# Fitting a nanobody to a zinc-finger loop

A loop of cysteines, prolines and a tyrosine poses an awkward chemical problem. It offers a binder small nonpolar surfaces and stretches of polar backbone, with charged side chains close by. The target here was a zinc-finger-containing protein from Luteimonas, possibly a single domain of it, and the binder was a nanobody.

Target sequence: MRLRRRRRPVRTRRERERAIPRVACPYCCRPAALLHSQSRGYPYPANWGPAWKCATCDACIRCYAGSERPLGSLANAETREWRRRAHAALDAFWRDGGMSRSAAYRWMAKAMGLTKAEAHIGRMDPEACRQLIELIGRRER

Starting nanobody: QVQLVESGGGLVQAGGSLRLSCAASGFGSNVKAMAWYRQAPGKEREWVAAIRIGTDEAKYADSVKGRFTISRDNAKNTVYLQMNSLKPEDTAVYYCYVNIGGEYWGQGTQVTVSA

The two are predicted to dock like this:
């Protein structure tokens, strides 16, 4: 078994370190809490798996399936709304535009001057999301 | 490019004081907060203190409240950690942390508190 996302010692000693969060809130730089669907303040539908949350900043992000690894950066309410809008725009763009999802992501990376690894809506702030939506609008003209 | 350079660590007797500095460069005005973390031998990195940019609101881990003070100097883009009443349990490498489009950590500065 690999402990890649956890970057923790072997479980006996390394499992104790797993209780210490390695995920920091990008807004206050304090540790985020790992929540499960039964946790107080869990911010998602019950079957969506673990989530990282900073209650002070009202910021959260889901994890990859079966993992404590976050899908992106914690997002406050404003960022979550902008990411929803950006996802909707990008999905409509490639589905209606006759291109593959991967082609759309390659285009996004180039248009925004990002590497393929950086081109992830789950890591964008509101301004990056706004820029993406504007770029999509210009391309569709 | 973003750089964080910690300084001010050293060896001190229990009950003594140290002041850590973190000089930050290479980023614009989008920084929302800065923090200190520490890692003792054989343990996970743990949060110590954070300060919000703009309001200067400071927060502390329970283990250091009342003993440590985080502050900043706007003119120098520098964050400080004043550590008083040091205990052997405070022995660790102390890291400066900021998030601006990604996570940035300094190389760390060693603090050793002897009995």
């Amino acid at each position: 078994m690999r402990l890649r996302r956890r970057r923790r010692p072997v479980r006996t000693r390394r499992e104790r370190e797993r209780a210490i969060p390695r995920v920091a809130c990008p807004y206050c730089c304090r540790p985020a809490a790992l929540l499960h669907s039964q946790s107080r303040g869990y911010p998602y539908p019950a079957n969506w798996g673990p989530a990282w949350k900073c209650a002070t900043c009202d910021a959260c992000i889901r994890c990859y399936a079966g993992s404590e690894r976050p899908l992106g950066s914690l997002a406050n309410a404003e960022t979550r709304e902008w990411r929803r809008r950006a996802h909707a725009a990008l999905d409509a763009f490639w589905r209606d535009g006759g291109m593959s999802r991967s082609a759309a992501y390659r285009w996004m990376a180039k248009a925004m001057g990002l590497t393929k690894a950086e081109a992830h809506i789950g890591r964008m702030d509101p301004e990056a999301c706004r820029q993406l939506i504007e770029l999509i609008g210009r391309r569709e003209r | 490019q973003v750089q964080l350079v910690e300084s001010g660590g050293g060896l001190v007797q229990a009950g003594g004081s140290l002041r850590l500095s973190c000089a930050a460069s290479g980023f614009g005005s989008n920084v929302k907060a800065m923090a200190w973390y520490r890692q003792a031998p054989g343990k996970e990195r743990e949060w110590v203190a954070a300060i919000r940019i703009g309001t200067d609101e400071a927060k502390y881990a329970d283990s250091v409240k009342g003993r440590f003070t985080i502050s900043r100097d706007n003119a120098k883009n520098t964050v400080y950690l004043q550590m008083n009443s040091l205990k052997p349990e405070d022995t660790a490498v102390y890291y400066c942390y900021v998030n601006i489009g990604g996570e940035y950590w300094g190389q760390g500065t060693q603090v050793t508190v002897s009995a």

All structures and binding effects here are computed estimates that would need experimental confirmation. Residues are numbered sequentially along each chain, without an antibody numbering scheme.

## CDR1 and CDR3 at the cysteine loop

The first design changed Val98 to Ile and Asn99 to Asp in CDR3. Val98 had grazed the target's Cys29, and Asn99 had rested on its Pro26. Once both mutations were in, predicted affinity was about the same. The binder shifted, Ile98 made no lasting contact and Asp99 met the target's Ala24. Gains elsewhere, including a salt bridge from Lys32 to the target's Asp125, may have offset contacts lost. Neither mutation was kept.

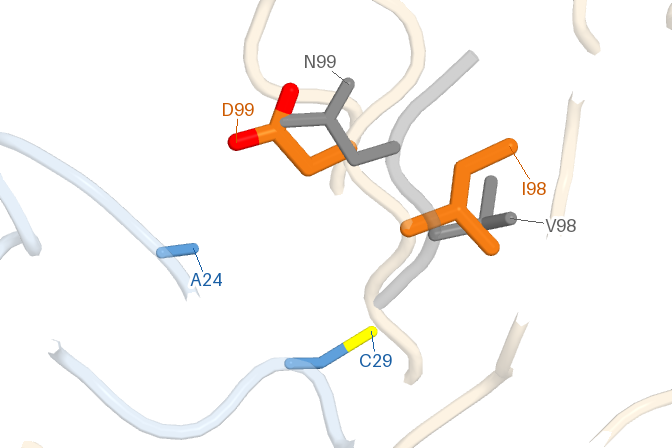
Val98 to Ile and Asn99 to Asp near the target's Ala24 and Cys29, with the old binder overlaid on the new pose, old side chains gray, new ones orange and target residues blue. In every panel, a dashed line is a polar contact in that particular model; the discussion ignores those that don't recur across predictions.

Let's talk about Lys32 to Ile in CDR1, paired with Gly101 to Leu in CDR3. Lys32 had leaned on the target's Tyr27, while Gly101 had no stable contact. The pair helped predicted binding and became the best design so far. In a shifted pose, Ile32 covered the target's Pro26 and Tyr27, and Leu101 brushed its Arg123. A branched hydrocarbon plausibly suited those two rings, though either mutation could have supplied the gain.

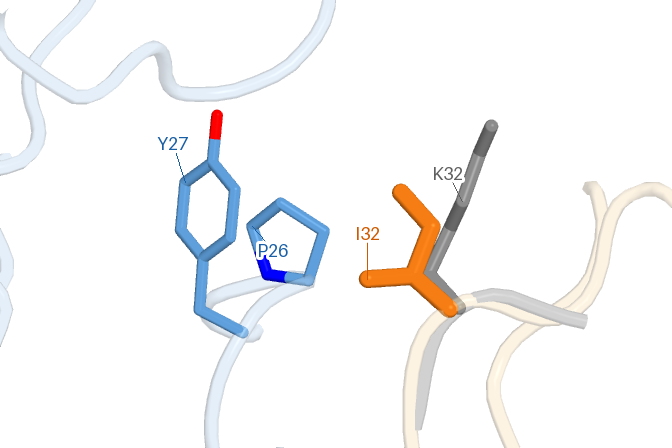
Lys32 to Ile beside the target's Pro26 and Tyr27, with the old binder overlaid on the new pose.

Next came Ala35 to Asn and Tyr97 to Trp, at two positions that lay against the target's Cys29. The prediction: a far worse binder, with no reliable docked structure. Both replacements were larger, so either might have crowded the cysteine. The pair was dropped.

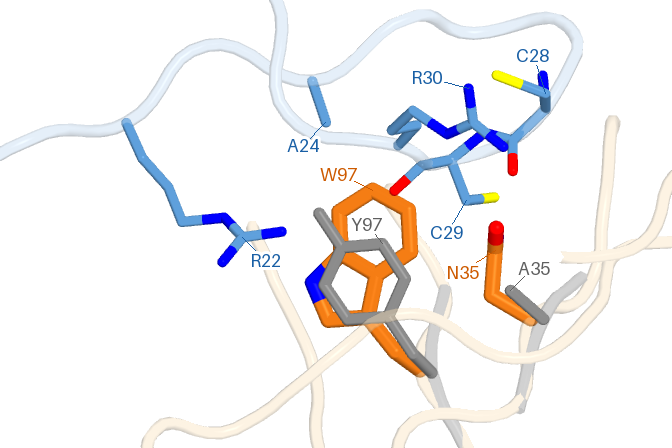
Ala35 to Asn and Tyr97 to Trp, overlaid on the earlier pose near the target's Ala24, Cys28 and Cys29.

Asn99, by then only skimming the target's Ala24, was changed to Pro. Where this mutation was made, modelled affinity climbed, and it was carried forward. The binder settled differently, with Pro99 against the target's Ala24 and Cys29. Its compact nonpolar ring probably matched that patch better than an amide, and may also have stiffened CDR3.

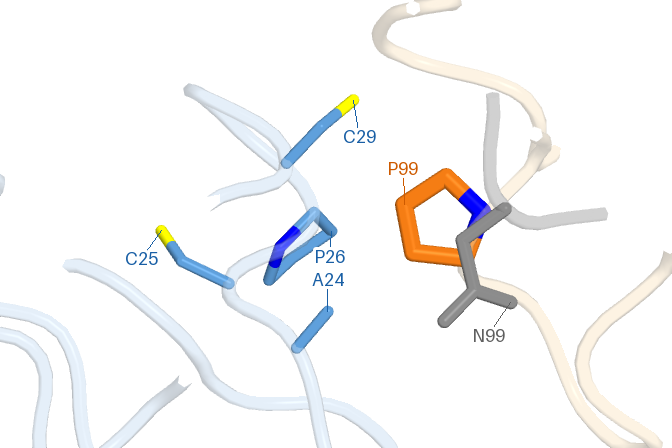
Asn99 to Pro beside the target's Ala24, Cys25, Pro26 and Cys29.

## CDR2 and CDR3 on the flanks

In CDR2, Arg52 to Phe came with Lys59 to Met. Arg52 had lain against the target's Tyr27, and Lys59 had lightly touched its Cys28, Thr56 and Cys57. Once both were in, expected affinity was far lower and no dependable pose emerged, so both were discarded. Arginine can stack its positive charge on an aromatic ring, and losing that may have mattered, but the two changes were never separated.

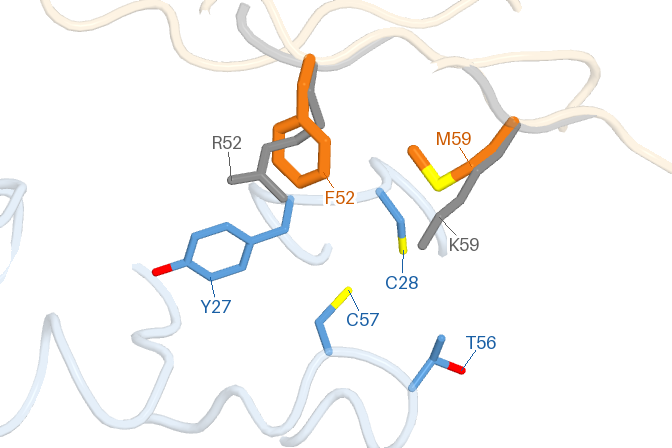
Arg52 to Phe and Lys59 to Met, overlaid on the earlier pose near the target's Tyr27, Cys28, Thr56 and Cys57.

Now consider Tyr97 to Asn with Leu101 to Arg. Tyr97 had covered the target's Ala24 and Cys29, and Leu101 had just reached its Arg123. This pair badly hurt predicted binding, left the pose uncertain and was dropped. Losing the aromatic surface could explain that, as could placing one positive charge near another.

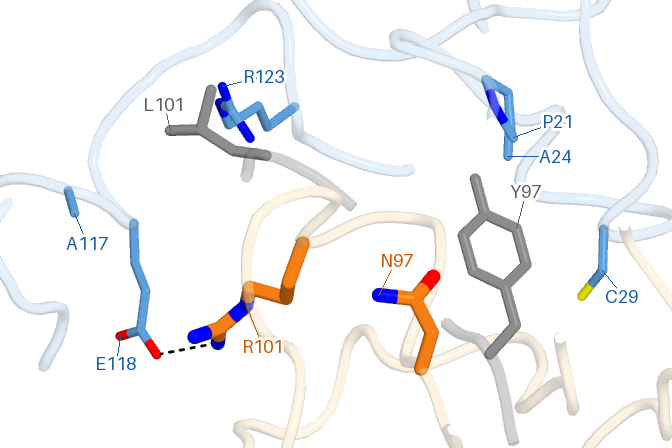
Tyr97 to Asn and Leu101 to Arg near the target's Ala24, Cys29, Glu118 and Arg123.

## CDR1 facing the target's Pro26 and Tyr27

Another design combined Ala33 to Asp with Tyr97 to Phe. Ala33 had sat against the target's Tyr27, and Tyr97 against its Ala24 and Cys29. The computed result: a much weaker binder with no settled pose, which was set aside. Phe removed only a hydroxyl, while Asp may have forced a charge into close quarters, though neither was tested alone.

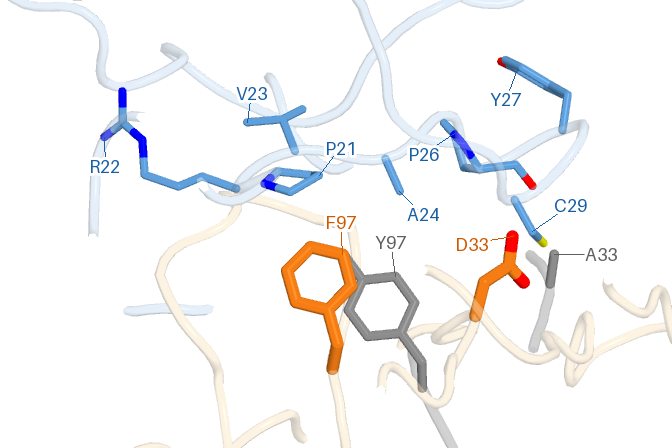
Ala33 to Asp and Tyr97 to Phe near the target's Ala24, Pro26, Tyr27 and Cys29.

Ala33 to Leu was then tried by itself, replacing the methyl group that touched the target's Tyr27. With this mutation, predicted affinity fell steeply and the binder found no trustworthy placement. Leucine is nonpolar like alanine, which pointed to size as the problem. Ala33 stayed.

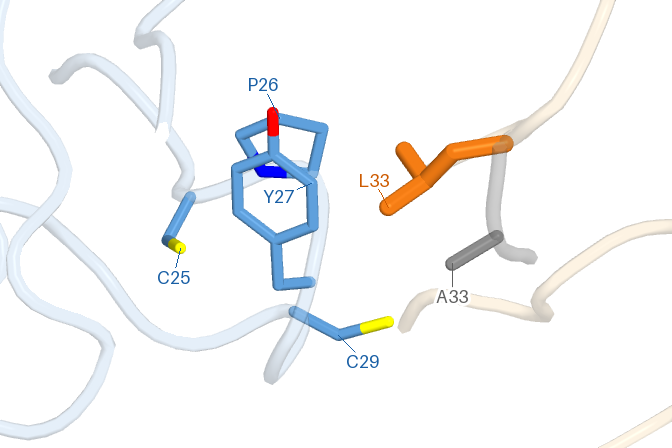
Ala33 to Leu beside the target's Cys25, Pro26, Tyr27 and Cys29.

Ala33 to Pro followed, along with Glu103 to Tyr in CDR3. Ala33 still faced the target's Tyr27, and Glu103 had skirted its Pro21, Arg22 and Val23. Once these were in, modelled affinity was far lower, without a credible pose, and neither was kept. Proline adds bulk and removes the backbone NH, either of which might have hurt, but the tyrosine could also have contributed.

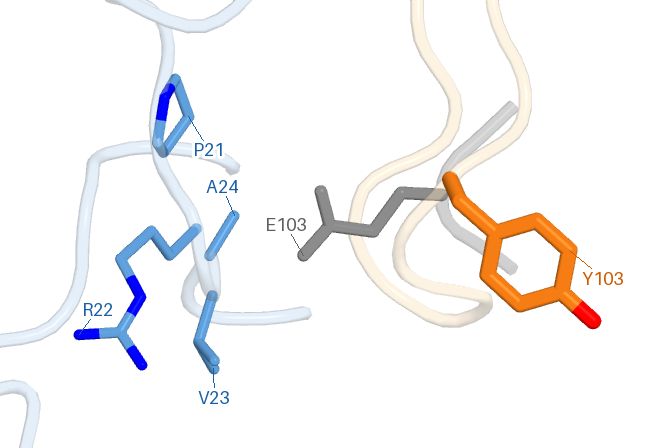
Glu103 to Tyr, overlaid on the earlier pose near the target's Pro21, Arg22, Val23 and Ala24.

Let's turn to Ser29 to Phe with Ala33 to Gly. The binder's Ser29 had no regular contact, and Ala33 had met the target's Tyr27. Together they helped predicted binding, giving a new best design so far. The pose moved, Phe29 lay against the target's Glu118, and Gly33 formed a backbone-to-backbone hydrogen bond with its Pro26. Removing the methyl probably let the two chains approach, although Phe29 may share the credit.

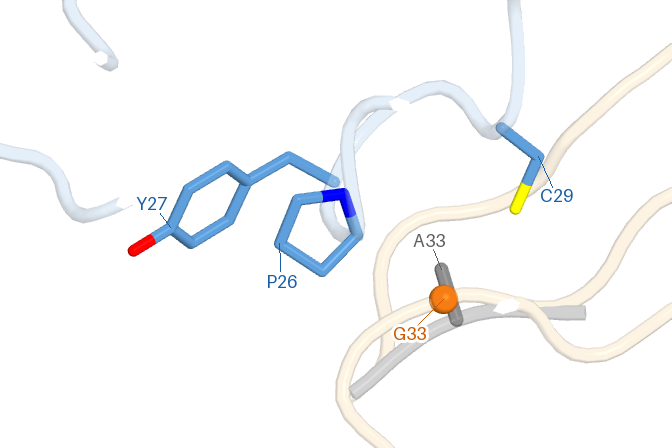
Ala33 to Gly beside the target's Pro26, Tyr27 and Cys29.

Then came Ile32 to Val and Glu103 to Asn. Ile32 had spanned the target's Pro26 and Tyr27, and Glu103 had passed close to its Arg5, Ile20, Pro21 and Arg22. The prediction: a better binder, so both were carried forward. Val32 kept the same two partners, and Asn103 only grazed the target's Pro21 and Arg22. These contacts did not explain the gain.

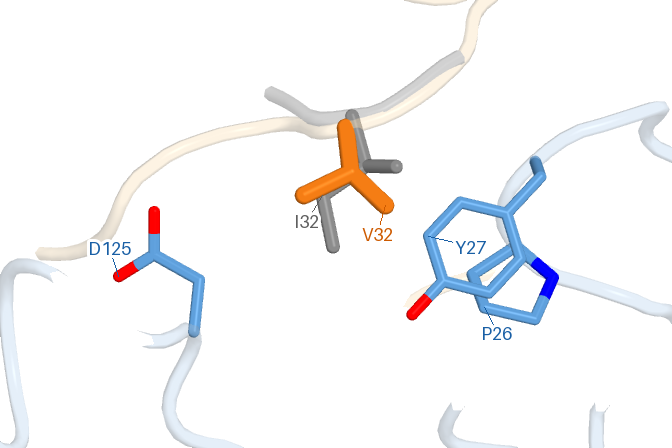
Ile32 to Val near the target's Pro26, Tyr27 and Asp125.

## The CDR3 turn and nearby contacts

Gly102, which had no consistent contact with the target, was changed to Leu. Where this mutation was made, expected affinity slipped, and it was left out. Leu102 found no partner either, so the contacts offered no explanation. The turn may have needed glycine's flexibility.

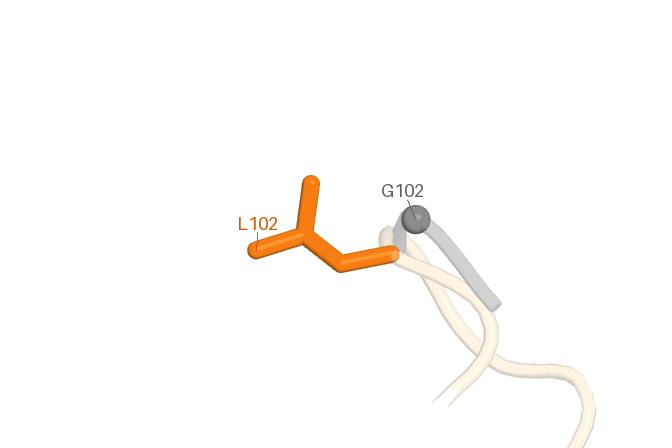
Gly102 to Leu, with no target residue close enough to be drawn.

Gly102 to Leu appeared again, joined by Pro99 to Ser. Gly102 had made no lasting contact, while Pro99 had nestled against the target's Ala24, Pro26 and Cys29. Once both were in, predicted affinity was far lower, and the design was dropped. In a shifted pose, Ser99 hydrogen-bonded to the backbone of the target's Pro26, and Leu102 reached its Glu118 and Arg123. But CDR1 lost its hydrogen bonds from Gly33 to the target's Pro26 and from Asn30 to its Asp125. Since Leu102 alone cost less, losing the proline probably deepened the damage.

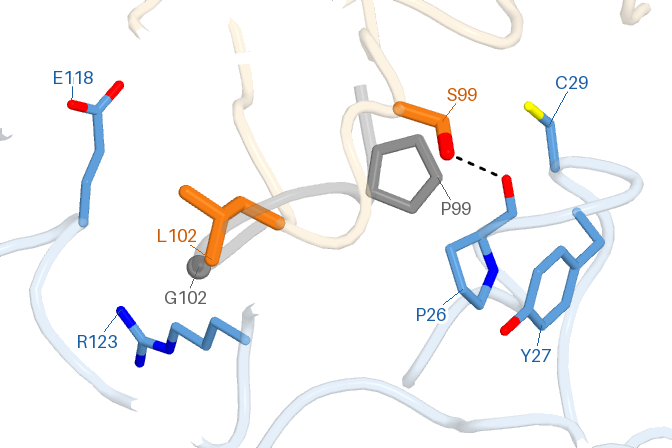
Pro99 to Ser and Gly102 to Leu near the target's Pro26, Cys29, Glu118 and Arg123, with the old binder overlaid on the new pose.

Let's look at Gly33 to Trp, at the CDR1 residue whose backbone bonded to the target's Pro26. It severely hurt modelled binding, gave no convincing pose and was not kept. The large ring probably blocked the close approach, consistent with the results for Asp, Leu and Pro here.

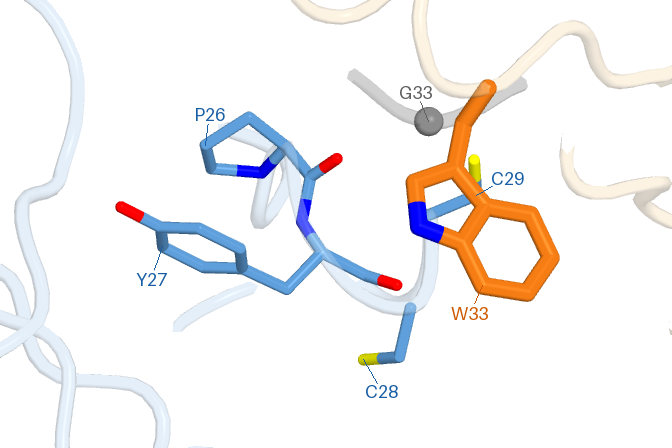
Gly33 to Trp beside the target's Pro26, Tyr27, Cys28 and Cys29.

Tyr97 to Gln replaced the ring lying across the target's Pro21, Ala24 and Cys29. The computed outcome: a far worse binder, which was set aside. Gln97 only brushed the target's Ala24 and Cys29, and new contacts from the binder's Arg45 and Ala50 did not appear to compensate. A flexible amide probably could not cover the patch as tyrosine had.

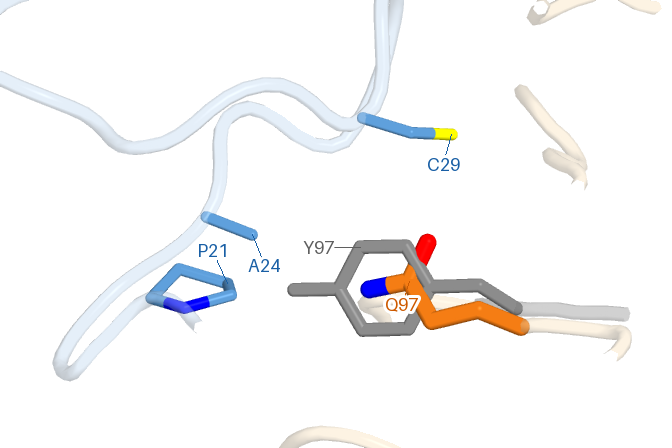
Tyr97 to Gln beside the target's Pro21, Ala24 and Cys29.

## What this target wants from a binder

The best design overall carried Ser29 to Phe, Lys32 to Val, Ala33 to Gly, Asn99 to Pro, Gly101 to Leu and Glu103 to Asn. It was predicted to bind far better than the start, with moderate confidence in its modelled interface.

Final nanobody: QVQLVESGGGLVQAGGSLRLSCAASGFGFNVVGMAWYRQAPGKEREWVAAIRIGTDEAKYADSVKGRFTISRDNAKNTVYLQMNSLKPEDTAVYYCYVPILGNYWGQGTQVTVSA

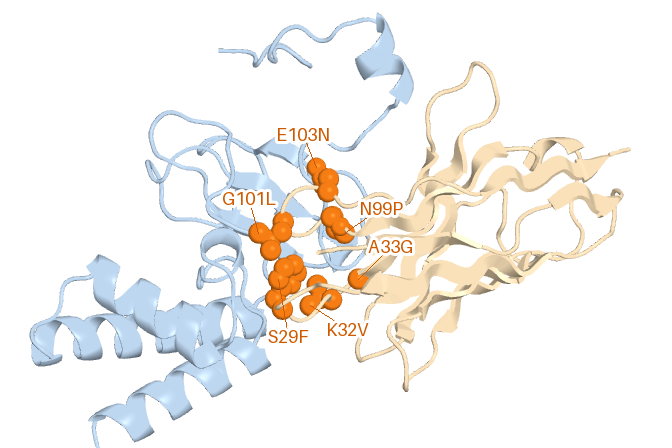
The final complex, with the target pale blue, the binder pale orange and side chains that differ from the start as orange spheres.

The predictions favored a close, mostly nonpolar fit around the target's Ala24 to Cys29. On the binder, that meant a branched hydrocarbon at 32, glycine at 33 for a backbone hydrogen bond, tyrosine at 97 and proline at 99. Small Ala35 faced the target's Cys29 and Arg52 met its Tyr27, though neither was tested alone. The framework's Tyr37 and Trp47 added hydrogen bonds to the loop's backbone, while Phe29, Asn30 and Leu101 reached the target's Glu118, Asp125 and Arg123, respectively.

The predictions argued against anything larger than alanine at 33, small polar replacements for Tyr97 or Pro99, and leucine in place of Gly102.